Mutations in a nanobody designed against an Ascovirus MoaF-like domain-containing protein

Target, the MoaF-like domain-containing protein: MTSSIKYPLKSATIQYSTDTFFNLKRVNFNHITINGFCNGKAYTETVQFSYKAISESVFMLWWYEYKTARTVTSVHDITNKRSYVNIFDRNSSVLYHLEGRIDEMDVSYEN

Starting nanobody, numbered sequentially along the chain: DVQLVESGGGLVQPGGSLRLSCAASESFFSGYSIAWYRQGPGEQRELVAVILKSGTLLYADSVKGRFTISRDNAKNMVYLLMSNLRPEDTAVYYCNRLGSGPWGQGTQVTVSS

Predicted starting complex, target first:
Amino acid sequence: MTSSIKYPLKSATIQYSTDTFFNLKRVNFNHITINGFCNGKAYTETVQFSYKAISESVFMLWWYEYKTARTVTSVHDITNKRSYVNIFDRNSSVLYHLEGRIDEMDVSYEN
Amino acid sequence: DVQLVESGGGLVQPGGSLRLSCAASESFFSGYSIAWYRQGPGEQRELVAVILKSGTLLYADSVKGRFTISRDNAKNMVYLLMSNLRPEDTAVYYCNRLGSGPWGQGTQVTVSS
């Protein structure tokens, strides 16, 4: 059972391309602040997020971004430093599937 | 935990220029991604410019062509050169390592006609 395993990162920076990255910073148990660029356009938003541990080192996270009207589902493979993300942008009706590397991470040892 | 300290803010007229500085308070930490953020009155803190650890530079659309972020690794400094300043650039400016650290006190930039 992996449902009791908590998402371990206090912050993470994931680069998907030269013009797309997300920096995620944990604010509390269910909020993150996202600072990033998507297709060269900057944004910052604090969102309520949910997560599920798939294994001890693989987590699925999801949230809605009200400022950008985006639905985001992201998988973080902590051990392999990989991320896989689906972003649906309601304004453009485009679904993005991106794969990237987690370049920077800070781990929380507090639970 | 290295504290970053912002400086260089001030009062300028529209069209003016300022250079903001971000200094580490302790040991050198090259190889991090560093960003400038700003927060205007009643607004959320927003990302303005980033120098990624890869060296990639990214700018918000509102400042592209007017602001330049740079890093001097020998001096352990990051700069934001702001030119052609507009009243809407008025804000407290902060630098921070992406993914780490508490916010500093920031440096106030006021652009007033």

All structures were predicted, and each effect on binding was inferred from these models without experimental measurement.

The first step, p.Leu98Pro/p.Gly99Ala, was predicted to destabilize the complex severely. In CDR3, Leu98 had rested against target Phe21 and Asn23, while Gly99 made no lasting contact. The variant could not be placed reliably, perhaps because both mutations restricted the loop's backbone.

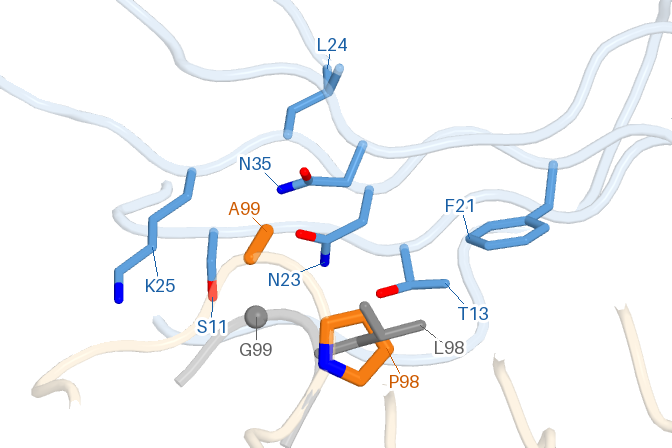
p.Leu98Pro/p.Gly99Ala laid onto the earlier pose near target Phe21, Asn23 and Lys25, with old side chains gray, new ones orange and target residues blue. These views use one predicted model apiece and draw its polar contacts as dashes; the discussion ignores those that don't recur across predictions.

Next, p.Thr56Ser/p.Ser100Glu scored above the starting design and was carried forward. Both positions had only grazed the target. Now Ser56 in CDR2 hydrogen-bonded to target Gln15, and Glu100 in CDR3 formed a salt bridge with target Lys25. The backbones of binder Lys53 and Ser54 also bonded to target Asp103, although binder Arg97 lost its salt bridge to target Asp106. The new polar pairings plausibly outweighed that loss.

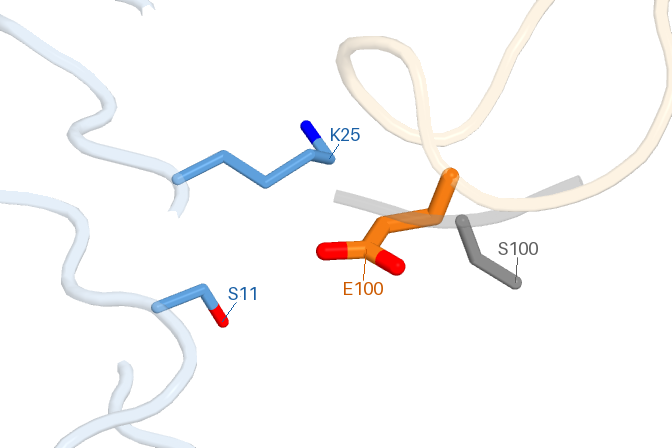
p.Ser100Glu beside target Ser11 and Lys25, with the old binder laid onto the new pose.

The mutations p.Leu52Phe/p.Ser56Thr/p.Leu57Trp/p.Gly99Thr were predicted to be highly damaging, and no dependable binding mode emerged. Leu52 in CDR2 had fitted against target Gln15 and Phe21, where a ring may have been too bulky, and the serine bonded to Gln15 was replaced too. Positions 57 and 99 had been peripheral.

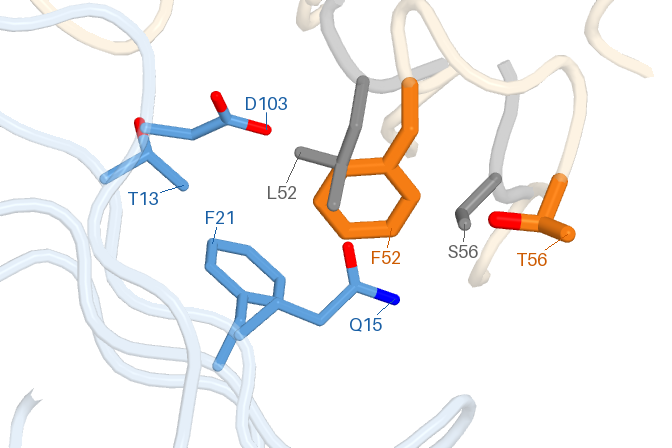
p.Leu52Phe and p.Ser56Thr near target Thr13, Gln15, Phe21 and Asp103.

With p.Leu98Thr/p.Glu100Thr, the design scored far below the best design so far, and its position became uncertain. Threonine offered less nonpolar surface than Leu98 to target Phe21 and lacked the charge with which Glu100 had engaged target Lys25. Either loss could have contributed.

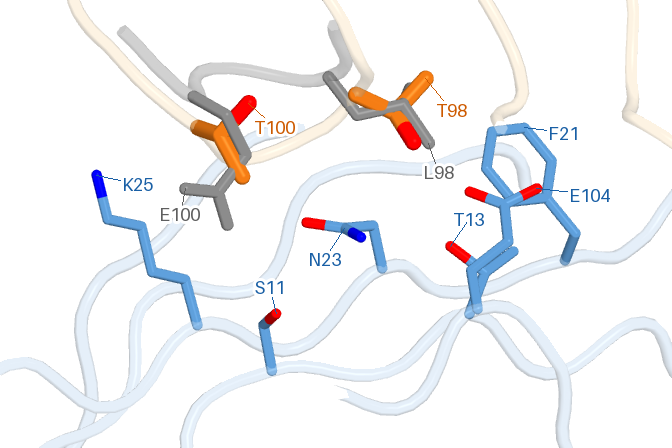
p.Leu98Thr/p.Glu100Thr near target Phe21, Asn23 and Lys25.

The combination p.Ser33Thr/p.Leu98Pro/p.Gly99Ala/p.Glu100Tyr was predicted to impair binding greatly. It altered Ser33 in CDR1, a hydrogen-bonding partner of target Glu104, and removed both the leucine against target Phe21 and the charge facing target Lys25. No credible pose remained, as in the first step, which shared the proline and alanine.

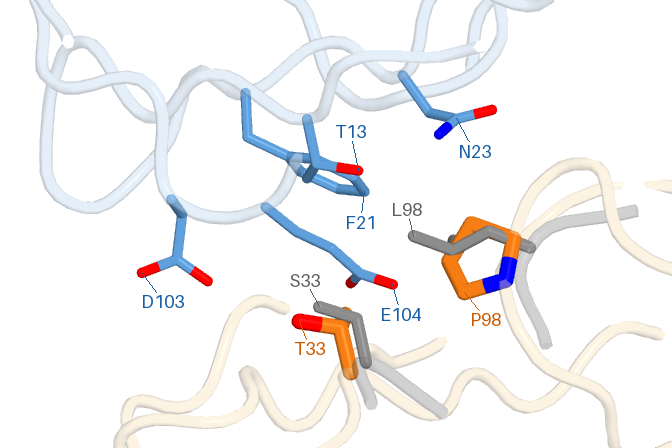
p.Leu98Pro and p.Ser33Thr laid onto the earlier pose near target Phe21, Asn23 and Glu104.

In the following step, p.Tyr32Arg/p.Leu98Ile scored below the best design so far. Arg32 in CDR1 formed a salt bridge with target Glu104, which tyrosine had only brushed. Ile98 stayed against target Phe21 and Asn23 but lacked leucine's backbone bond to target Lys25, and the CDR2 backbone bonds to target Asp103 disappeared. The added charge pair apparently did not compensate.

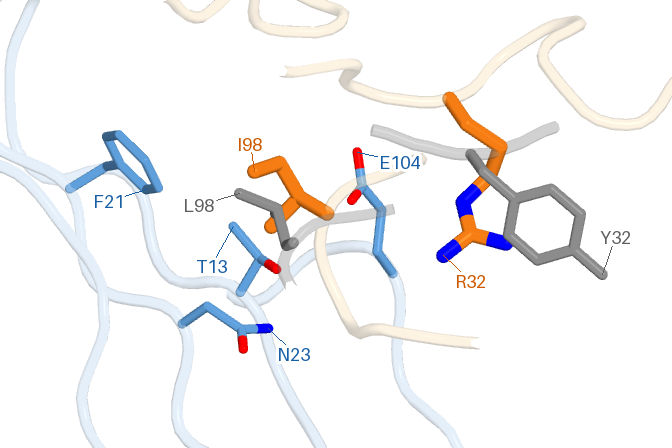
p.Tyr32Arg/p.Leu98Ile near target Phe21, Asn23 and Glu104.

The pair p.Tyr32Arg/p.Ser54Gly was predicted to destabilize the complex. Arg32 again paired with target Glu104, but Gly54 in CDR2 kept neither of serine's hydrogen bonds to target Asp103, having no hydroxyl and perhaps too much flexibility. Backbone bonds from binder Lys53 to Asp103 and from binder Leu98 to target Lys25 were also lost.

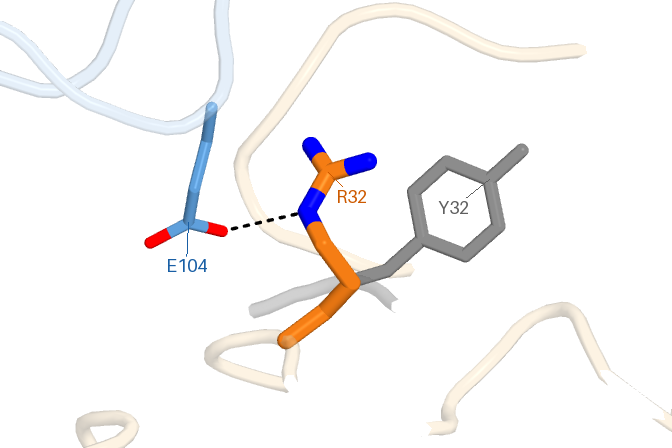
p.Tyr32Arg beside target Glu104.

For p.Leu57Ile/p.Tyr59Pro, the prediction was a large impairment of binding, with no trustworthy pose. Leu57 had made only glancing contact with target Thr18, as had Tyr59 with target Phe37 and Gly40. Such marginal contacts did not explain the result, though proline may have distorted the strand leaving CDR2.

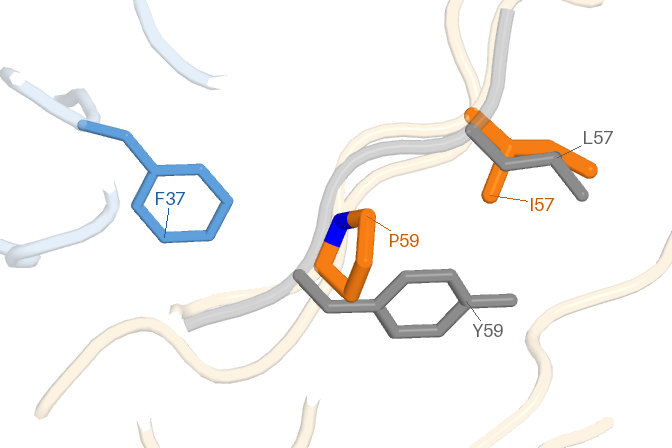
p.Leu57Ile/p.Tyr59Pro near target Phe37.

Introducing p.Tyr32Arg/p.Leu58Phe was predicted to be advantageous, and this variant became the best design so far. In CDR2, Phe58 retained leucine's contacts with target Thr18, Asp19, Thr20, Phe21 and Phe37 and also reached target Gln15. Arg32 paired with target Glu104, and binder Ser54 gained a bond to Gln15 while the CDR2 backbone bonds to target Asp103 were lost. Since Arg32 had appeared in two lower-scoring variants, the ring, well suited to a patch with two phenylalanines, was the likelier contributor, although it was not tested alone.

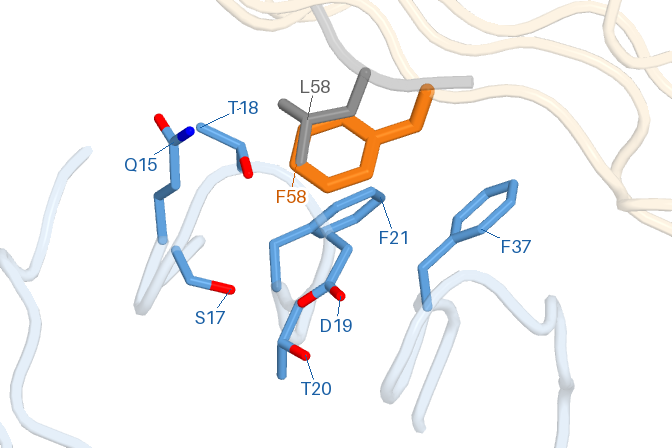
p.Leu58Phe among target Gln15, Thr18, Asp19, Phe21 and Phe37.

The step p.Leu52His/p.Gly99Ile scored far lower and left the nanobody's placement unresolved. A polar ring replaced the leucine lying against target Gln15 and Phe21, possibly weakening hydrophobic contact. Isoleucine may also have crowded the site where Gly99 had skimmed target Asn23 and Asn35.

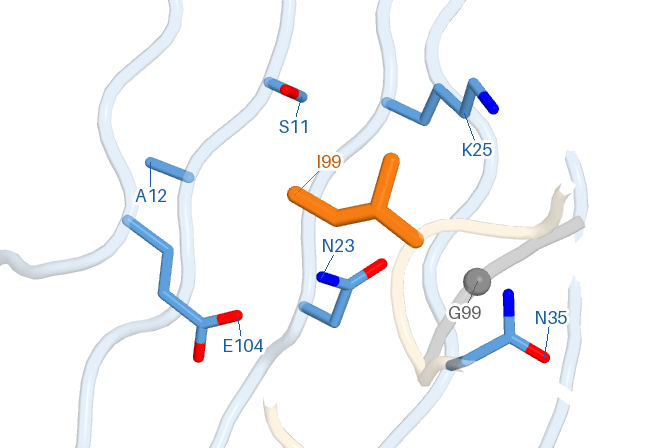
p.Gly99Ile laid onto the earlier pose near target Asn23, Lys25 and Asn35.

Together, p.Arg32Tyr/p.Ser33Thr/p.Phe58Leu/p.Glu100Ser were predicted to destabilize the complex greatly, and the model was unreliable. Three were reversions, removing the charge paired with target Glu104, the ring against target Phe21 and Phe37, and a glutamate by then only loosely touching target Lys25. Undoing these earlier mutations may have accounted for the decline, as Thr33 retained a hydroxyl.

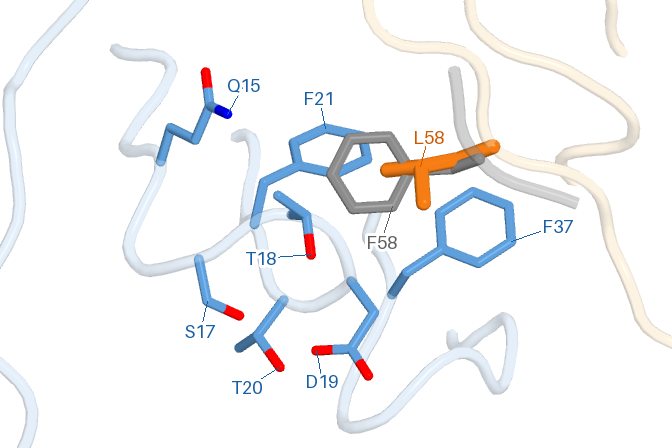
p.Phe58Leu near target Gln15, Thr18, Phe21 and Phe37.

Binding was predicted to be impaired by p.Ser56Gly/p.Phe58Tyr. Tyr58 preserved most of the ring's contacts and hydrogen-bonded to target Gln15 and the backbone of target Ser17, whereas Gly56 lost serine's bond to Gln15. That loss, or the cost of burying the tyrosine hydroxyl, may have outweighed the new bonds.

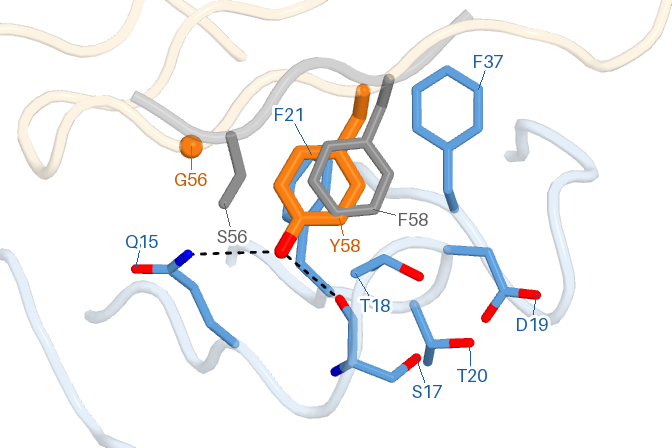
p.Ser56Gly/p.Phe58Tyr near target Gln15, Ser17, Phe21 and Phe37.

The variant p.Leu57Ser/p.Tyr59Phe scored well below the best design so far, a large drop that its contacts did not explain. Position 57 had no persistent target partner before or after, and Phe59 grazed target Phe37 and Gly40 just as tyrosine had.

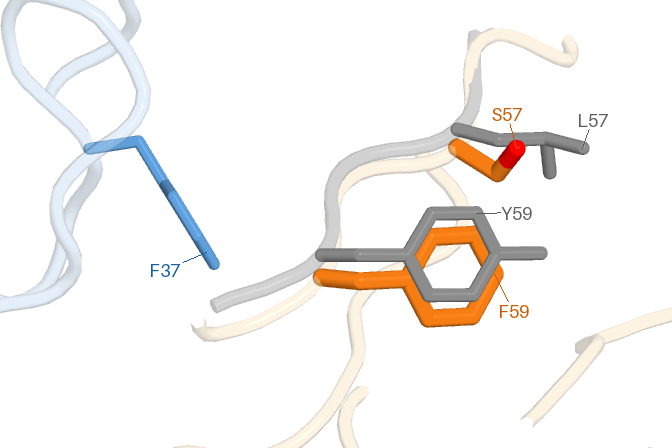
p.Leu57Ser/p.Tyr59Phe near target Phe37.

The set p.Ser33Thr/p.Val50Ala/p.Leu98Ile/p.Gly99Ser was predicted to stabilize the complex and was carried forward. Thr33 kept both hydrogen bonds to target Glu104 and added contact with target Phe21, which the smaller Ala50 in CDR2 still touched. Ile98 remained against Phe21 and target Asn23 and gained contact and a backbone bond with target Asn35. Ser99 met target Lys25 and bonded to it through its backbone. Binder Leu52 reached target Thr13 and Asp103, and binder Lys53 regained its bond to Asp103, though Ser54 lost its bond to target Gln15. Thr33 and Ile98 had both occurred in lower-scoring variants, suggesting that any benefit from them depended on the combination.

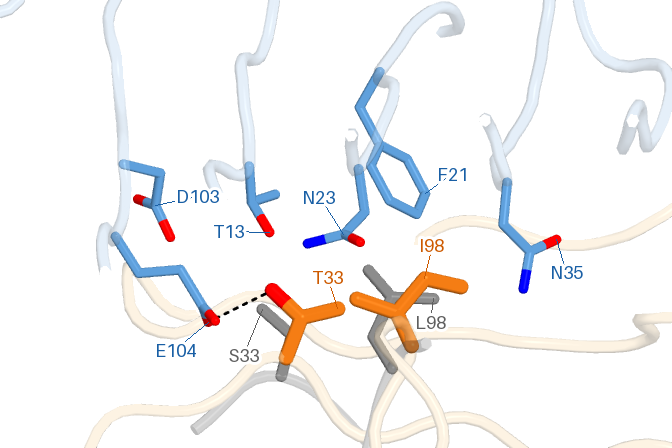
p.Ser33Thr and p.Leu98Ile near target Phe21, Asn23, Asn35 and Glu104.

The mutations p.Phe58Trp/p.Ile98His were predicted to be severely damaging, and no convincing complex was obtained. Both original residues had touched target Phe21. Tryptophan may have been too large for the site between target Thr18 and Phe37, and histidine too polar to replace isoleucine.

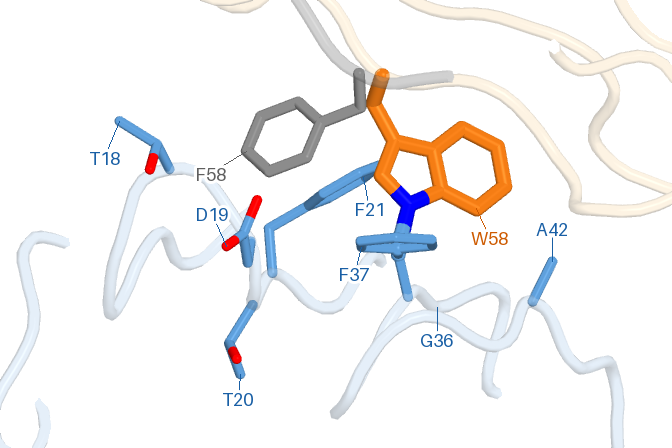
p.Phe58Trp near target Thr18, Phe21, Phe37 and Ala42.

With p.Lys53Arg/p.Phe58Leu, binding was predicted to be greatly impaired. Arg53 touched target Asp103 and Glu104 and bonded to the Asp103 backbone, but binder Leu52 and Ser54 lost contacts with Asp103. Leu58 kept target Asp19, Phe21 and Phe37 while giving up Gln15, Thr18 and Thr20. This smaller footprint again suggested an advantage for phenylalanine, although arginine could have shared responsibility.

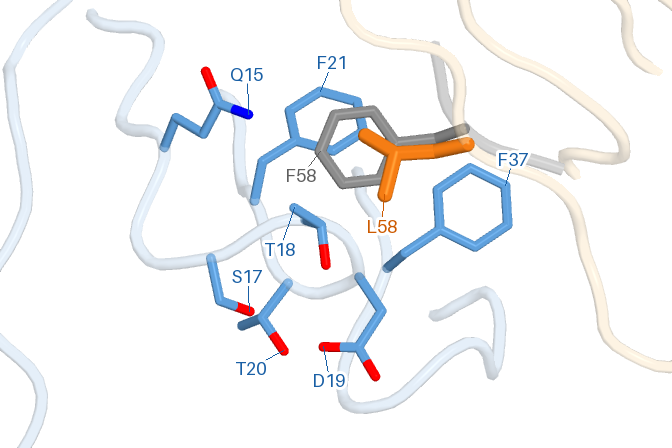
p.Phe58Leu among target Gln15, Thr18, Thr20, Phe21 and Phe37.

The pair p.Ser54Lys/p.Ser56Thr was predicted to be tolerated, scoring about level with the best design so far, which was retained. Lys54 lost serine's bonds to target Asp103 and approached the like-charged target Arg101, while Thr56 lost the bond to target Gln15. Binder Lys53 exchanged its backbone bond for a salt bridge with Asp103, which may have offset these costs.

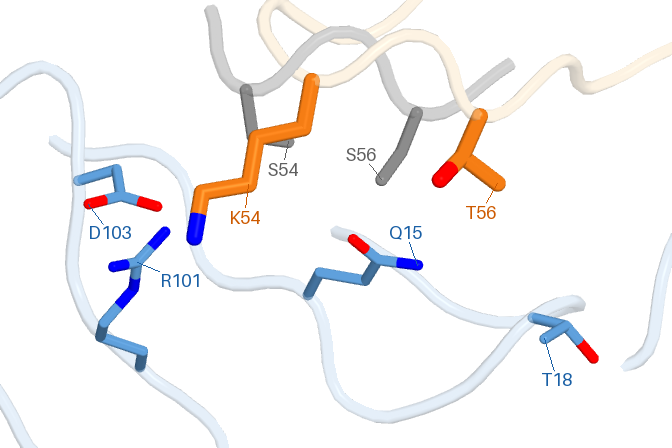
p.Ser54Lys/p.Ser56Thr near target Gln15, Thr18, Arg101 and Asp103.

A large destabilization was predicted for p.Gly31Ile/p.Leu52Ala, whose pose was indeterminate. Leu52 had spanned target Thr13, Gln15, Phe21 and Asp103, a reach that alanine could hardly match. Isoleucine also added bulk in CDR1, where Gly31 had lightly touched target Glu104.

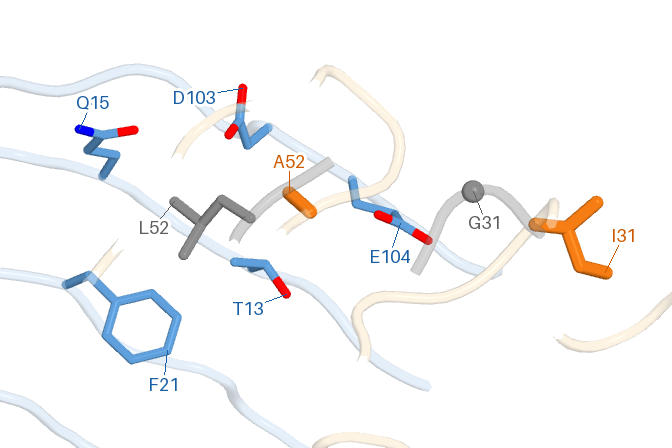
p.Gly31Ile/p.Leu52Ala near target Thr13, Gln15, Phe21, Asp103 and Glu104.

The best design overall carried p.Tyr32Arg/p.Ser33Thr/p.Val50Ala/p.Thr56Ser/p.Leu58Phe/p.Leu98Ile/p.Gly99Ser/p.Ser100Glu. It scored far above the starting nanobody, and its interface was predicted with confidence.

Final sequence: DVQLVESGGGLVQPGGSLRLSCAASESFFSGRTIAWYRQGPGEQRELVAAILKSGSLFYADSVKGRFTISRDNAKNMVYLLMSNLRPEDTAVYYCNRISEGPWGQGTQVTVSS

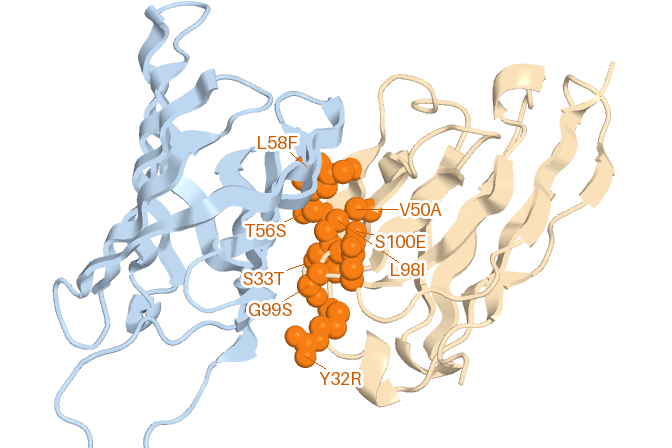
The final complex, with the target pale blue, the binder pale orange and side chains differing from the start as orange spheres.

Overall, the predictions favored close nonpolar contact around target Phe21, supplied by binder Thr33, Ala50, Leu52, Phe58 and Ile98. Phenylalanine was preferred at position 58, where it also covered target Phe37 alongside framework Leu47 and Ala60. Positions 52 and 98 appeared to need medium-sized aliphatic side chains, leucine at the former and leucine or isoleucine at the latter.

Around this core, the models favored small hydroxyl side chains: Thr33 for target Glu104, Ser54 for target Asp103 and Ser56 for target Gln15, though the two serines could be replaced together at little predicted cost. Binder Arg32 suited the target's acidic edge, pairing with Asp106 in the final model, while Ser99 and Glu100 held target Lys25 through backbone bonds. An added salt bridge or hydrogen bond did not guarantee a predicted gain.

The predictions argued against proline at binder positions 59 and 98, rings or alanine at 52, polar residues at 98, glycine at 54 or 56, leucine, tyrosine or tryptophan at 58, and changes to Leu57 and Tyr59. Because every step combined mutations, each of these preferences remained an inference.